# Tuning a nanobody against an FCP1 homology domain-containing protein

A phenylalanine at the end of a helix near the C-terminus is the landmark of this site, which also takes in a second helix and adjoining loops. The target is an FCP1 homology domain-containing protein from Pseudomonadota, possibly just one domain of it. Every structure and binding effect here was computed, and none has been tested experimentally.

Target: MTLALDLEGTLISTAHSQIPRPGLRHFLTLCEALFPRIVIFTAVQEPTFRPIAKLLVADGFAPAWFADIEYVEWQGVIKDLRFIPNASVSEIVLVDDFEPFVHKEQKTQWVSIANFDPPYAGDNEFERVLKRLEHYVFADN

Starting nanobody: EVQLVESGGGLVQAGESLRLSCAASGSDLNLKWSGWYRQPPGKQREGVAAINIFGDLIYAESVKGRFAISKANAKNTVYLQMNSLRPEDTAVYYCKVKASGRFYWGQGTQVTVSS

The predicted pose of the binder on its target:
């Protein structure tokens, strides 16, 4: 099983503001414990993403492996899960806040998360999403 | 490589209890996630219980309140306490763990509950 994570509006505010979502480190730690493979699947280009990931790790908001997370090369306006190499669509779970990026035929693989926007305090969406991801892993029999 | 060995299965009467154990052996025995599954006769394997690295628990609705998953990290062992057993709990019970970046399955232990 592969977990694909969006960046902006999901893990952080934006690539510009780079505010970590409350509970980011705990969320990423449990994701690593649950999934054998985790990828970043974002519209943010990799040369912009990598410095952001390194800062999140350096500031203690993300575990060390996040700086070296596998980056999905893709193009277009739909996050087609077939862009993720060496995995079938049925083995992928996508966490993303932006429904228009989700491929119409792949919505069963999508775990939605509320967009992370102001005010940033008091957000606890990771708790809800973690429960959904844990059940997804538990249902994999 | 990690190997899992389930034990503690057997034949019991309805209403009795059993405790299953799943002992992990091998290299890199940091159990990131642990679960129990069961395969009833003629049915697909189904999830029973799970425990994550923070101790958060999941139970199938059919076992909630009767079964309890636990772990002993120092022993690399996962337990399933099964109370108030019913004939429909009859199955082969498998443990599944995440360790060394992978999921591993045990070989299974038979639990038979007679009415």
């Amino acid at each position: 099983m592969t977990l694909a994570l969006d960046l902006e509006g999901t893990l952080i505010s934006t690539a510009h503001s780079q505010i970590p979502r409350p509970g980011l480190r705990h969320f990423l730690t449990l994701c690593e414990a649950l999934f054998p493979r985790i990828v970043i699947f974002t519209a943010v280009q990799e040369p912009t993403f990598r410095p952001i990931a390194k800062l999140l790790v350096a500031d203690g908001f993300a575990p060390a492996w996040f700086a070296d997370i596998e980056y999905v090369e893709w193009q277009g306006v739909i996050k087609d899960l077939r862009f993720i190499p060496n995995a079938s669509v049925s083995e992928i779970v996508l966490v993303d806040d932006f429904e228009p990026f989700v491929h119409k035929e792949q919505k069963t693989q999508w775990v939605s998360i509320a967009n992370f926007d102001p005010p940033y305090a008091g957000d606890n969406e990771f708790e809800r999403v973690l429960k959904r991801l844990e059940h997804y892993v538990f249902a994999d029999n | 490589e990690v190997q899992l060995v389930e034990s503690g299965g057997g034949l019991v009467q309805a209403g009795e209890s059993l405790r299953l154990s799943c002992a992990a052996s091998g290299s890199d025995l940091n159990l990131k996630w642990s679960g129990w599954y069961r395969q009833p006769p003629g049915k697909q394997r189904e999830g029973v219980a799970a425990i994550n690295i923070f101790g958060d628990l999941i139970y199938a609705e059919s076992v909630k309140g009767r079964f309890a998953i636990s772990k002993a990290n120092a022993k690399n062992t996962v337990y399933l306490q099964m109370n108030s057993l019913r004939p429909e709990d009859t199955a082969v019970y498998y443990c599944k763990v995440k360790a060394s970046g992978r999921f591993y399955w045990g070989q299974g232990t038979q639990v038979t509950v007679s009415s």

Numbering runs sequentially along each chain, with no antibody scheme. Replacements are always in the nanobody. Each mutant was made from and compared with the template, meaning the best design so far, which changed only where stated.

## 1. Asn52Ile

Asn52, in CDR2, lay against target Leu30 and hydrogen-bonded to target Glu134. The mutant was a far poorer predicted binder, with no reliable placement on the target. Isoleucine cannot make that hydrogen bond, and its branched shape may not have suited the neighbors it had here.

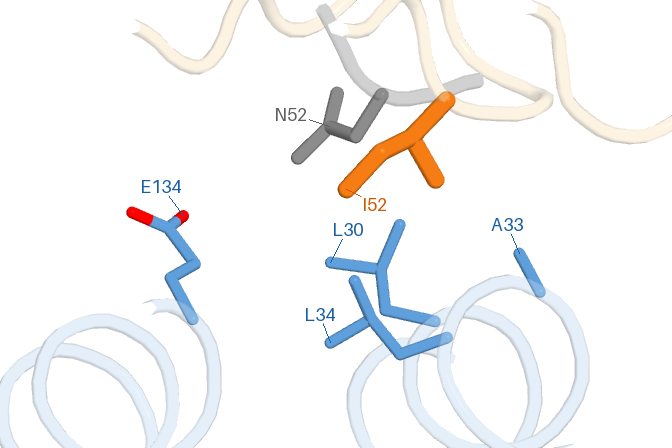
Asn52Ile near target Leu30, Ala33, Leu34 and Glu134, with the old side chain gray, the new one orange and target residues blue. These views use one predicted model apiece and draw its polar contacts as dashes; the discussion ignores those that don't recur across predictions.

## 2. Gly101Lys

Gly101, in CDR3, only grazed target Pro36. Computed binding went up sharply, and this became the template. Lysine also just brushed Pro36, while nanobody Phe54 lost touch with target Thr29, so the contacts do not explain the gain. Replacing a flexible glycine may have steadied the loop.

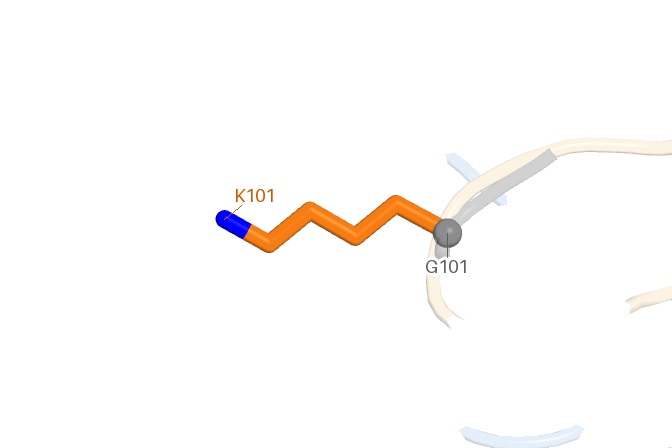
Gly101Lys, with no target residue near enough to be drawn.

## 3. Trp33Tyr

Trp33, in CDR1, rested on target Leu34 and Val137. The mutant scored below the template. Tyrosine kept both partners, but framework Trp105 lost target Asn141. With the surrounding residues unchanged, the smaller ring may have filled the space less well.

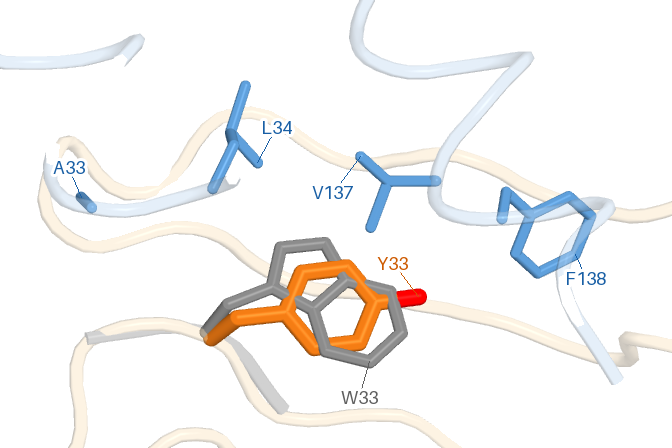
Trp33Tyr beside target Ala33, Leu34, Val137 and Phe138.

## 4. Lys98Leu

Lys98, in CDR3, hydrogen-bonded to the backbone of target Glu32 and lay along target Ala33, Leu34, Phe35 and Pro36. The mutant was a better predicted binder and took over as template. Leucine gave up the hydrogen bond but held Leu34, Phe35 and Pro36. This helix end is largely nonpolar, so leucine probably covered it without the cost of burying a charge.

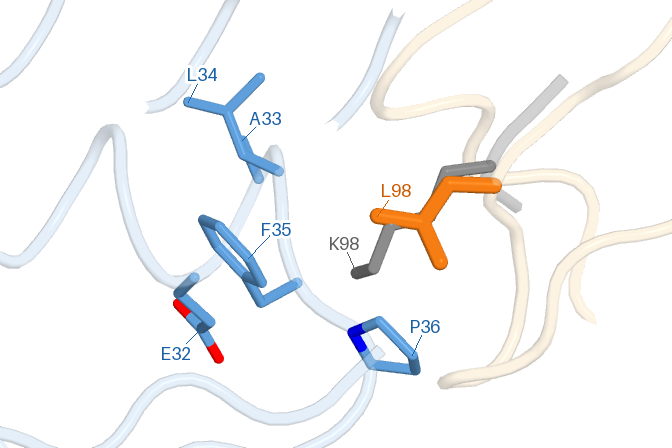
Lys98Leu against target Glu32 through Pro36.

## 5. Leu98Val

Leu98 sat against target Leu34, Phe35 and Pro36. Shortening it was expected to hurt badly. Valine made only glancing contact with target Ala33 and Leu34. Though also hydrophobic, it branches right next to the backbone and apparently could not reach the patch.

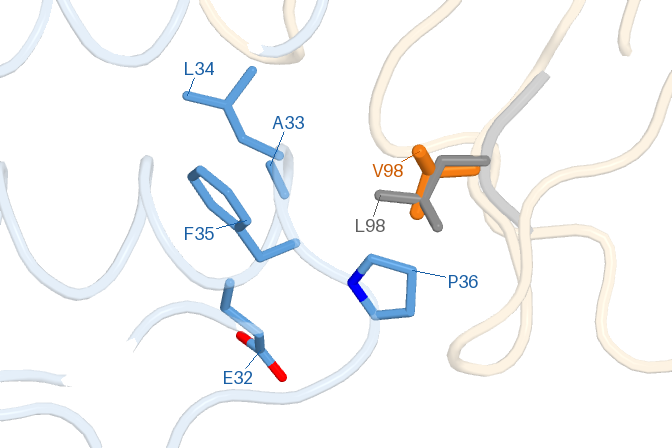
Leu98Val against target Glu32 through Pro36.

## 6. Asp56Asn

Asp56, in CDR2, sat close to another negative charge, target Glu134. Computed binding was essentially unchanged, so aspartate stayed. Asparagine removed the like-charge pairing but found no lasting partner, suggesting that the repulsion had cost little.

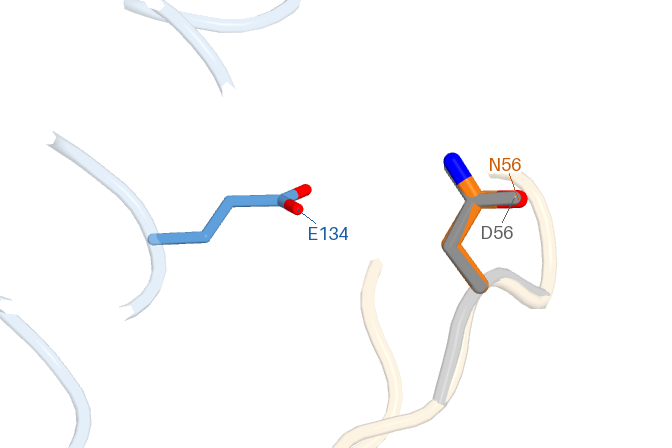
Asp56Asn near target Glu134.

## 7. Trp33Tyr + Asn52Ile

Trp33 touched target Leu34 and Val137, while Asn52 touched target Leu30 and hydrogen-bonded to Glu134. The double mutant scored above the template and replaced it.

Tyr33 kept Val137 and formed a main-chain hydrogen bond with the backbone of target Ala33. Ile52 settled against Leu34 and Glu134. Nearby, nanobody Ile53 gained target Thr29 and Leu30, and Phe54 regained Thr29. Each replacement had hurt alone on an earlier template, so the smaller ring may have made room for isoleucine, letting CDR2 sit closer. The intervening changes in CDR3 could also have mattered.

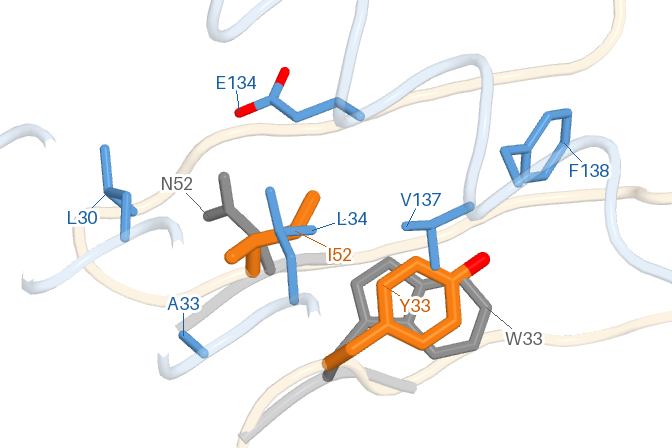
Trp33Tyr + Asn52Ile among target Leu30, Ala33, Leu34, Glu134, Val137 and Phe138.

## 8. Phe54Val + Lys96Asn

Phe54, in CDR2, covered target His26, Thr29 and Leu30. Lys96, in CDR3, made a salt bridge and a backbone hydrogen bond with target Asp140. By the model, this mutant was much less likely to bind, and it had no trustworthy pose. Valine offers less nonpolar surface and asparagine cannot form a salt bridge, so either or both could have been responsible.

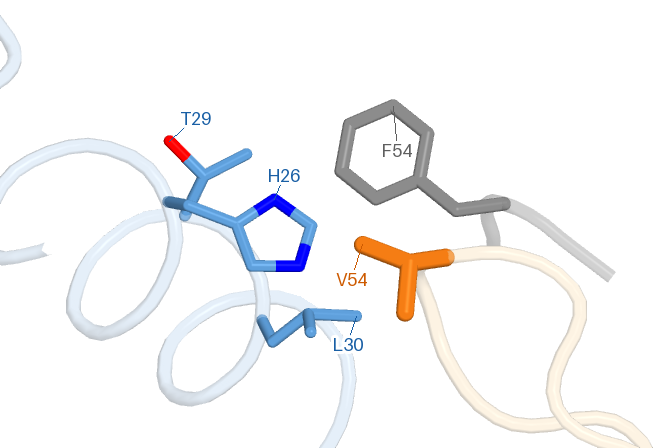
Phe54Val overlaid on the template's pose, with target His26, Thr29 and Leu30.

## 9. Phe54Lys

Here Phe54 alone was replaced, at its seat on target His26, Thr29 and Leu30. Computed binding fell steeply, and no convincing complex emerged. A charged amine was probably unwelcome on the largely nonpolar surface around Leu30.

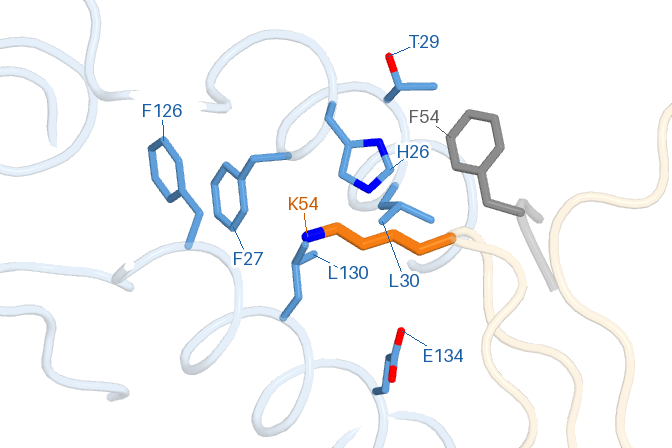
Phe54Lys overlaid on the template's pose, with target residues including His26, Phe27, Thr29, Leu30 and Leu130.

## 10. Phe54Leu

The same ring, lying on target His26, Thr29 and Leu30, was exchanged for leucine. The mutant scored about level with the template, which was kept. Leu54 had no persistent target contact. Nanobody Tyr33 gained target Leu34, Ile53 lost target Thr29 and Ala33, and Leu98 also lost Ala33. The ring's contacts thus seemed dispensable, which suggests that lysine's problem had been its charge.

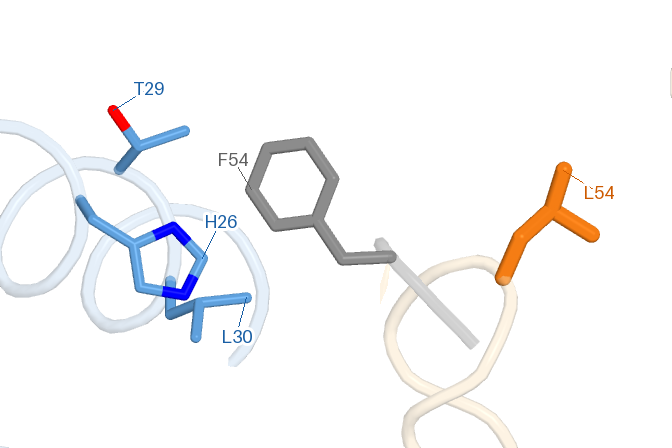
Phe54Leu beside target His26, Thr29 and Leu30.

## 11. Phe103Trp

Phe103, in CDR3, nestled against target Met1, Pro36 and Val137. The mutant was a much poorer predicted binder. Tryptophan kept Pro36 and Val137 but lost Met1. Nanobody Tyr33 also lost its backbone hydrogen bond, Ile53 left target Thr29, and Leu98 left target Ala33. The larger ring may have levered the nanobody out of position.

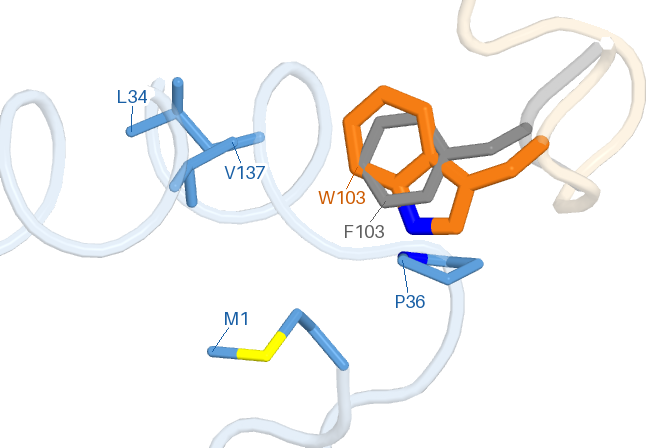
Phe103Trp among target Met1, Leu34, Pro36 and Val137.

## 12. Leu98Trp

In this template, Leu98 spanned target Ala33 through Pro36. Tryptophan was expected to hurt severely, and the model could not place the mutant with confidence. The indole was plausibly too bulky for a space that fitted leucine.

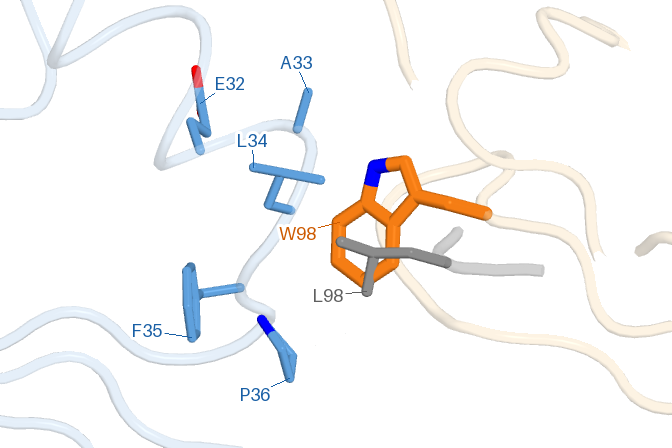
Leu98Trp against target Glu32 through Pro36.

## 13. Tyr33Trp + Leu98Met

Tyr33 touched target Val137 and bonded to the backbone of target Ala33, while Leu98 covered Ala33 through Pro36. The pair scored far below the template.

Trp33 kept only Val137, and Met98 only Ala33 and Pro36. Nanobody Phe103 lost target Met1 and Val137, and Ile53 lost target Thr29. Tryptophan may have crowded Ile52, or methionine may have fitted poorly, but the two effects could not be separated.

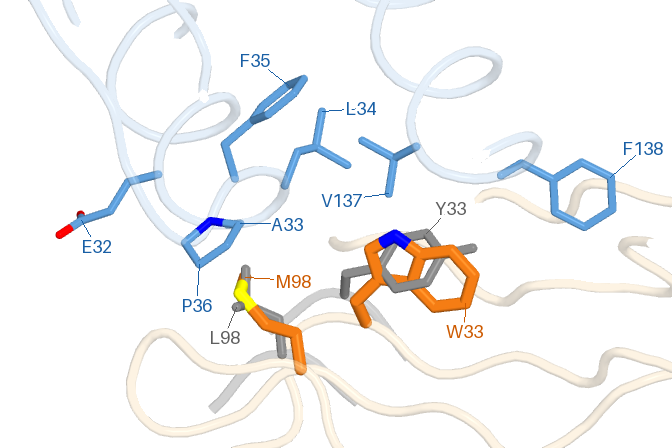
Tyr33Trp + Leu98Met with target Glu32 through Pro36, Val137 and Phe138.

## 14. Phe103Tyr

This replacement added a hydroxyl to the ring touching target Met1, Pro36 and Val137. Computed binding hardly moved, and phenylalanine stayed. Tyrosine kept Met1 and Pro36, lost Val137 and hydrogen-bonded to the backbone of target Leu34. The new bond may simply have offset the lost packing.

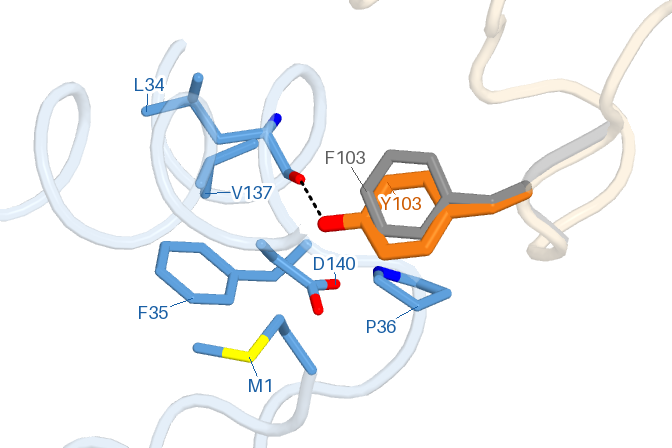
Phe103Tyr near target Met1, Leu34, Pro36, Val137 and Asp140.

## 15. Ile52Lys + Phe103Tyr

Ile52 lay against target Leu34 and Glu134, and Phe103 against target Met1, Pro36 and Val137. The model rated this mutant far less likely to bind.

Tyr103 made the same contacts as in mutant 14, where it was neutral, which points to Lys52. Lysine formed a salt bridge with Glu134 but left Leu34. Nanobody Lys32 lost its salt bridge to target Glu32, and Ile53 lost target Thr29 and Leu30. The new ion pair apparently could not pay for the disrupted fit.

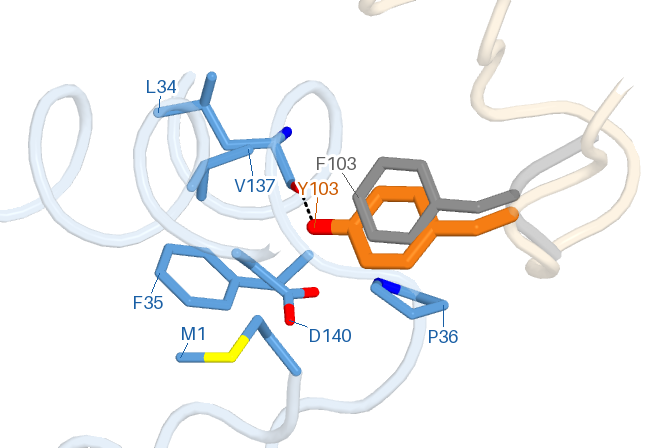
The Phe103Tyr replacement of this pair, near target Met1, Leu34, Pro36 and Val137.

## 16. Leu98Asp

Leu98, lying across target Ala33 through Pro36, became a short, acidic residue. Computed binding dropped heavily. Aspartate merely skimmed Ala33, nanobody Tyr33 lost its backbone hydrogen bond, and Ile53 lost target Thr29 and Ala33. Nanobody Lys101 did gain a salt bridge with target Glu32. A carboxylate is probably a poor match for the nonpolar side chains and backbone carbonyls at this helix end.

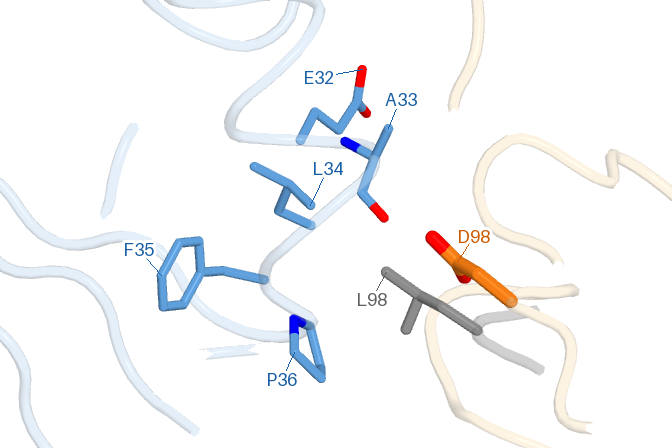
Leu98Asp against target Glu32 through Pro36.

## 17. Ile52Phe

Ile52 bridged target Leu34 and Glu134. The mutant was a poorer predicted binder. Phenylalanine kept both and added target Val137, while nanobody Ile58 gained target His135 and Lys101 gained target Pro36. However, the Lys32 salt bridge, the Tyr33 backbone bond and Ile53's contact with target Thr29 all disappeared. The ring seems to have won its extra packing by displacing its neighbors.

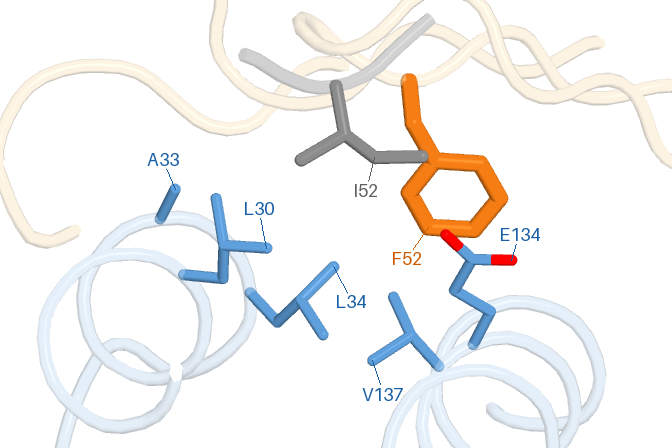
Ile52Phe among target Leu30, Ala33, Leu34, Glu134 and Val137.

## 18. Asp56Glu + Leu98Val

Asp56 touched the like-charged target Glu134, and Leu98 covered target Ala33 through Pro36. Together the replacements were expected to hurt greatly.

Glu56 stayed near Glu134, and Val98 made no consistent contact. Framework Tyr37 gained a hydrogen bond to the backbone of target Val137, but Tyr33 lost its backbone bond and Ile53 lost target Thr29. Given mutant 5, valine was the likelier cause, although Glu56 was never tried alone.

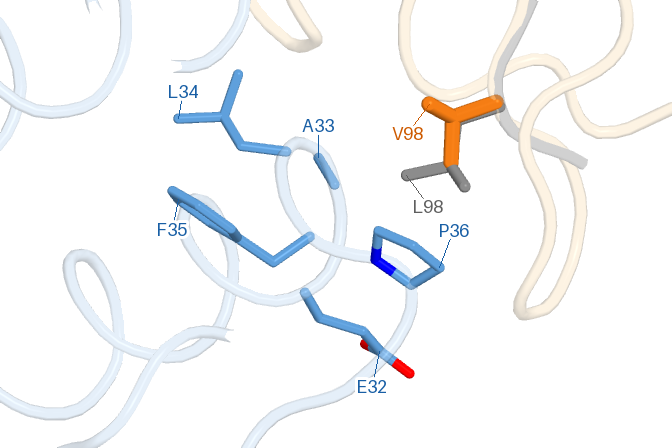
The Leu98Val replacement of this pair, against target Glu32 through Pro36.

## The resulting design

The best design was mutant 7, carrying Trp33Tyr + Asn52Ile + Lys98Leu + Gly101Lys. It was a far better predicted binder than the start, with a confidently modeled interface.

Final nanobody: EVQLVESGGGLVQAGESLRLSCAASGSDLNLKYSGWYRQPPGKQREGVAAIIIFGDLIYAESVKGRFAISKANAKNTVYLQMNSLRPEDTAVYYCKVLASKRFYWGQGTQVTVSS

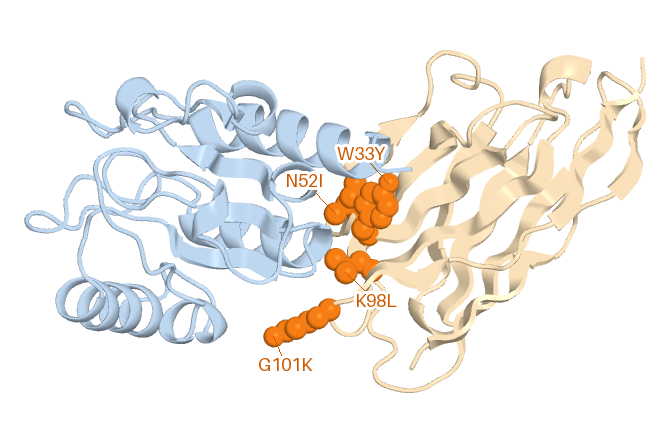
The final complex, with the target pale blue, the nanobody pale orange and the side chains that differ from the start as orange spheres.

## What this target wants

The predictions favor closely sized nonpolar side chains around target Leu34, Pro36 and Val137. Nanobody position 98 did best with leucine, while valine, tryptophan and aspartate fared badly. Tyr33 and Ile52 were favored as a pair. Position 103 accepted phenylalanine or tyrosine, and position 54 phenylalanine or leucine. Lysine beat glycine at 101 for reasons that remained unclear, and removing the charge at 56 made little difference.

Other nanobody contacts persisted without being tested individually. Lys32 and Lys96 paired with target Glu32 and Asp140, and Ile53 lay on target Thr29, Leu30 and Ala33. Ala50 and Ile58 met the landmark, target Phe138, whose backbone bonded to Tyr37, while Arg45 and Trp105 held target Asn141.

The models argue against lysine at 52 or 54 and oversized rings at 52, 98 or 103. They also discourage chasing a new salt bridge or extra contact when it unsettles the surrounding fit.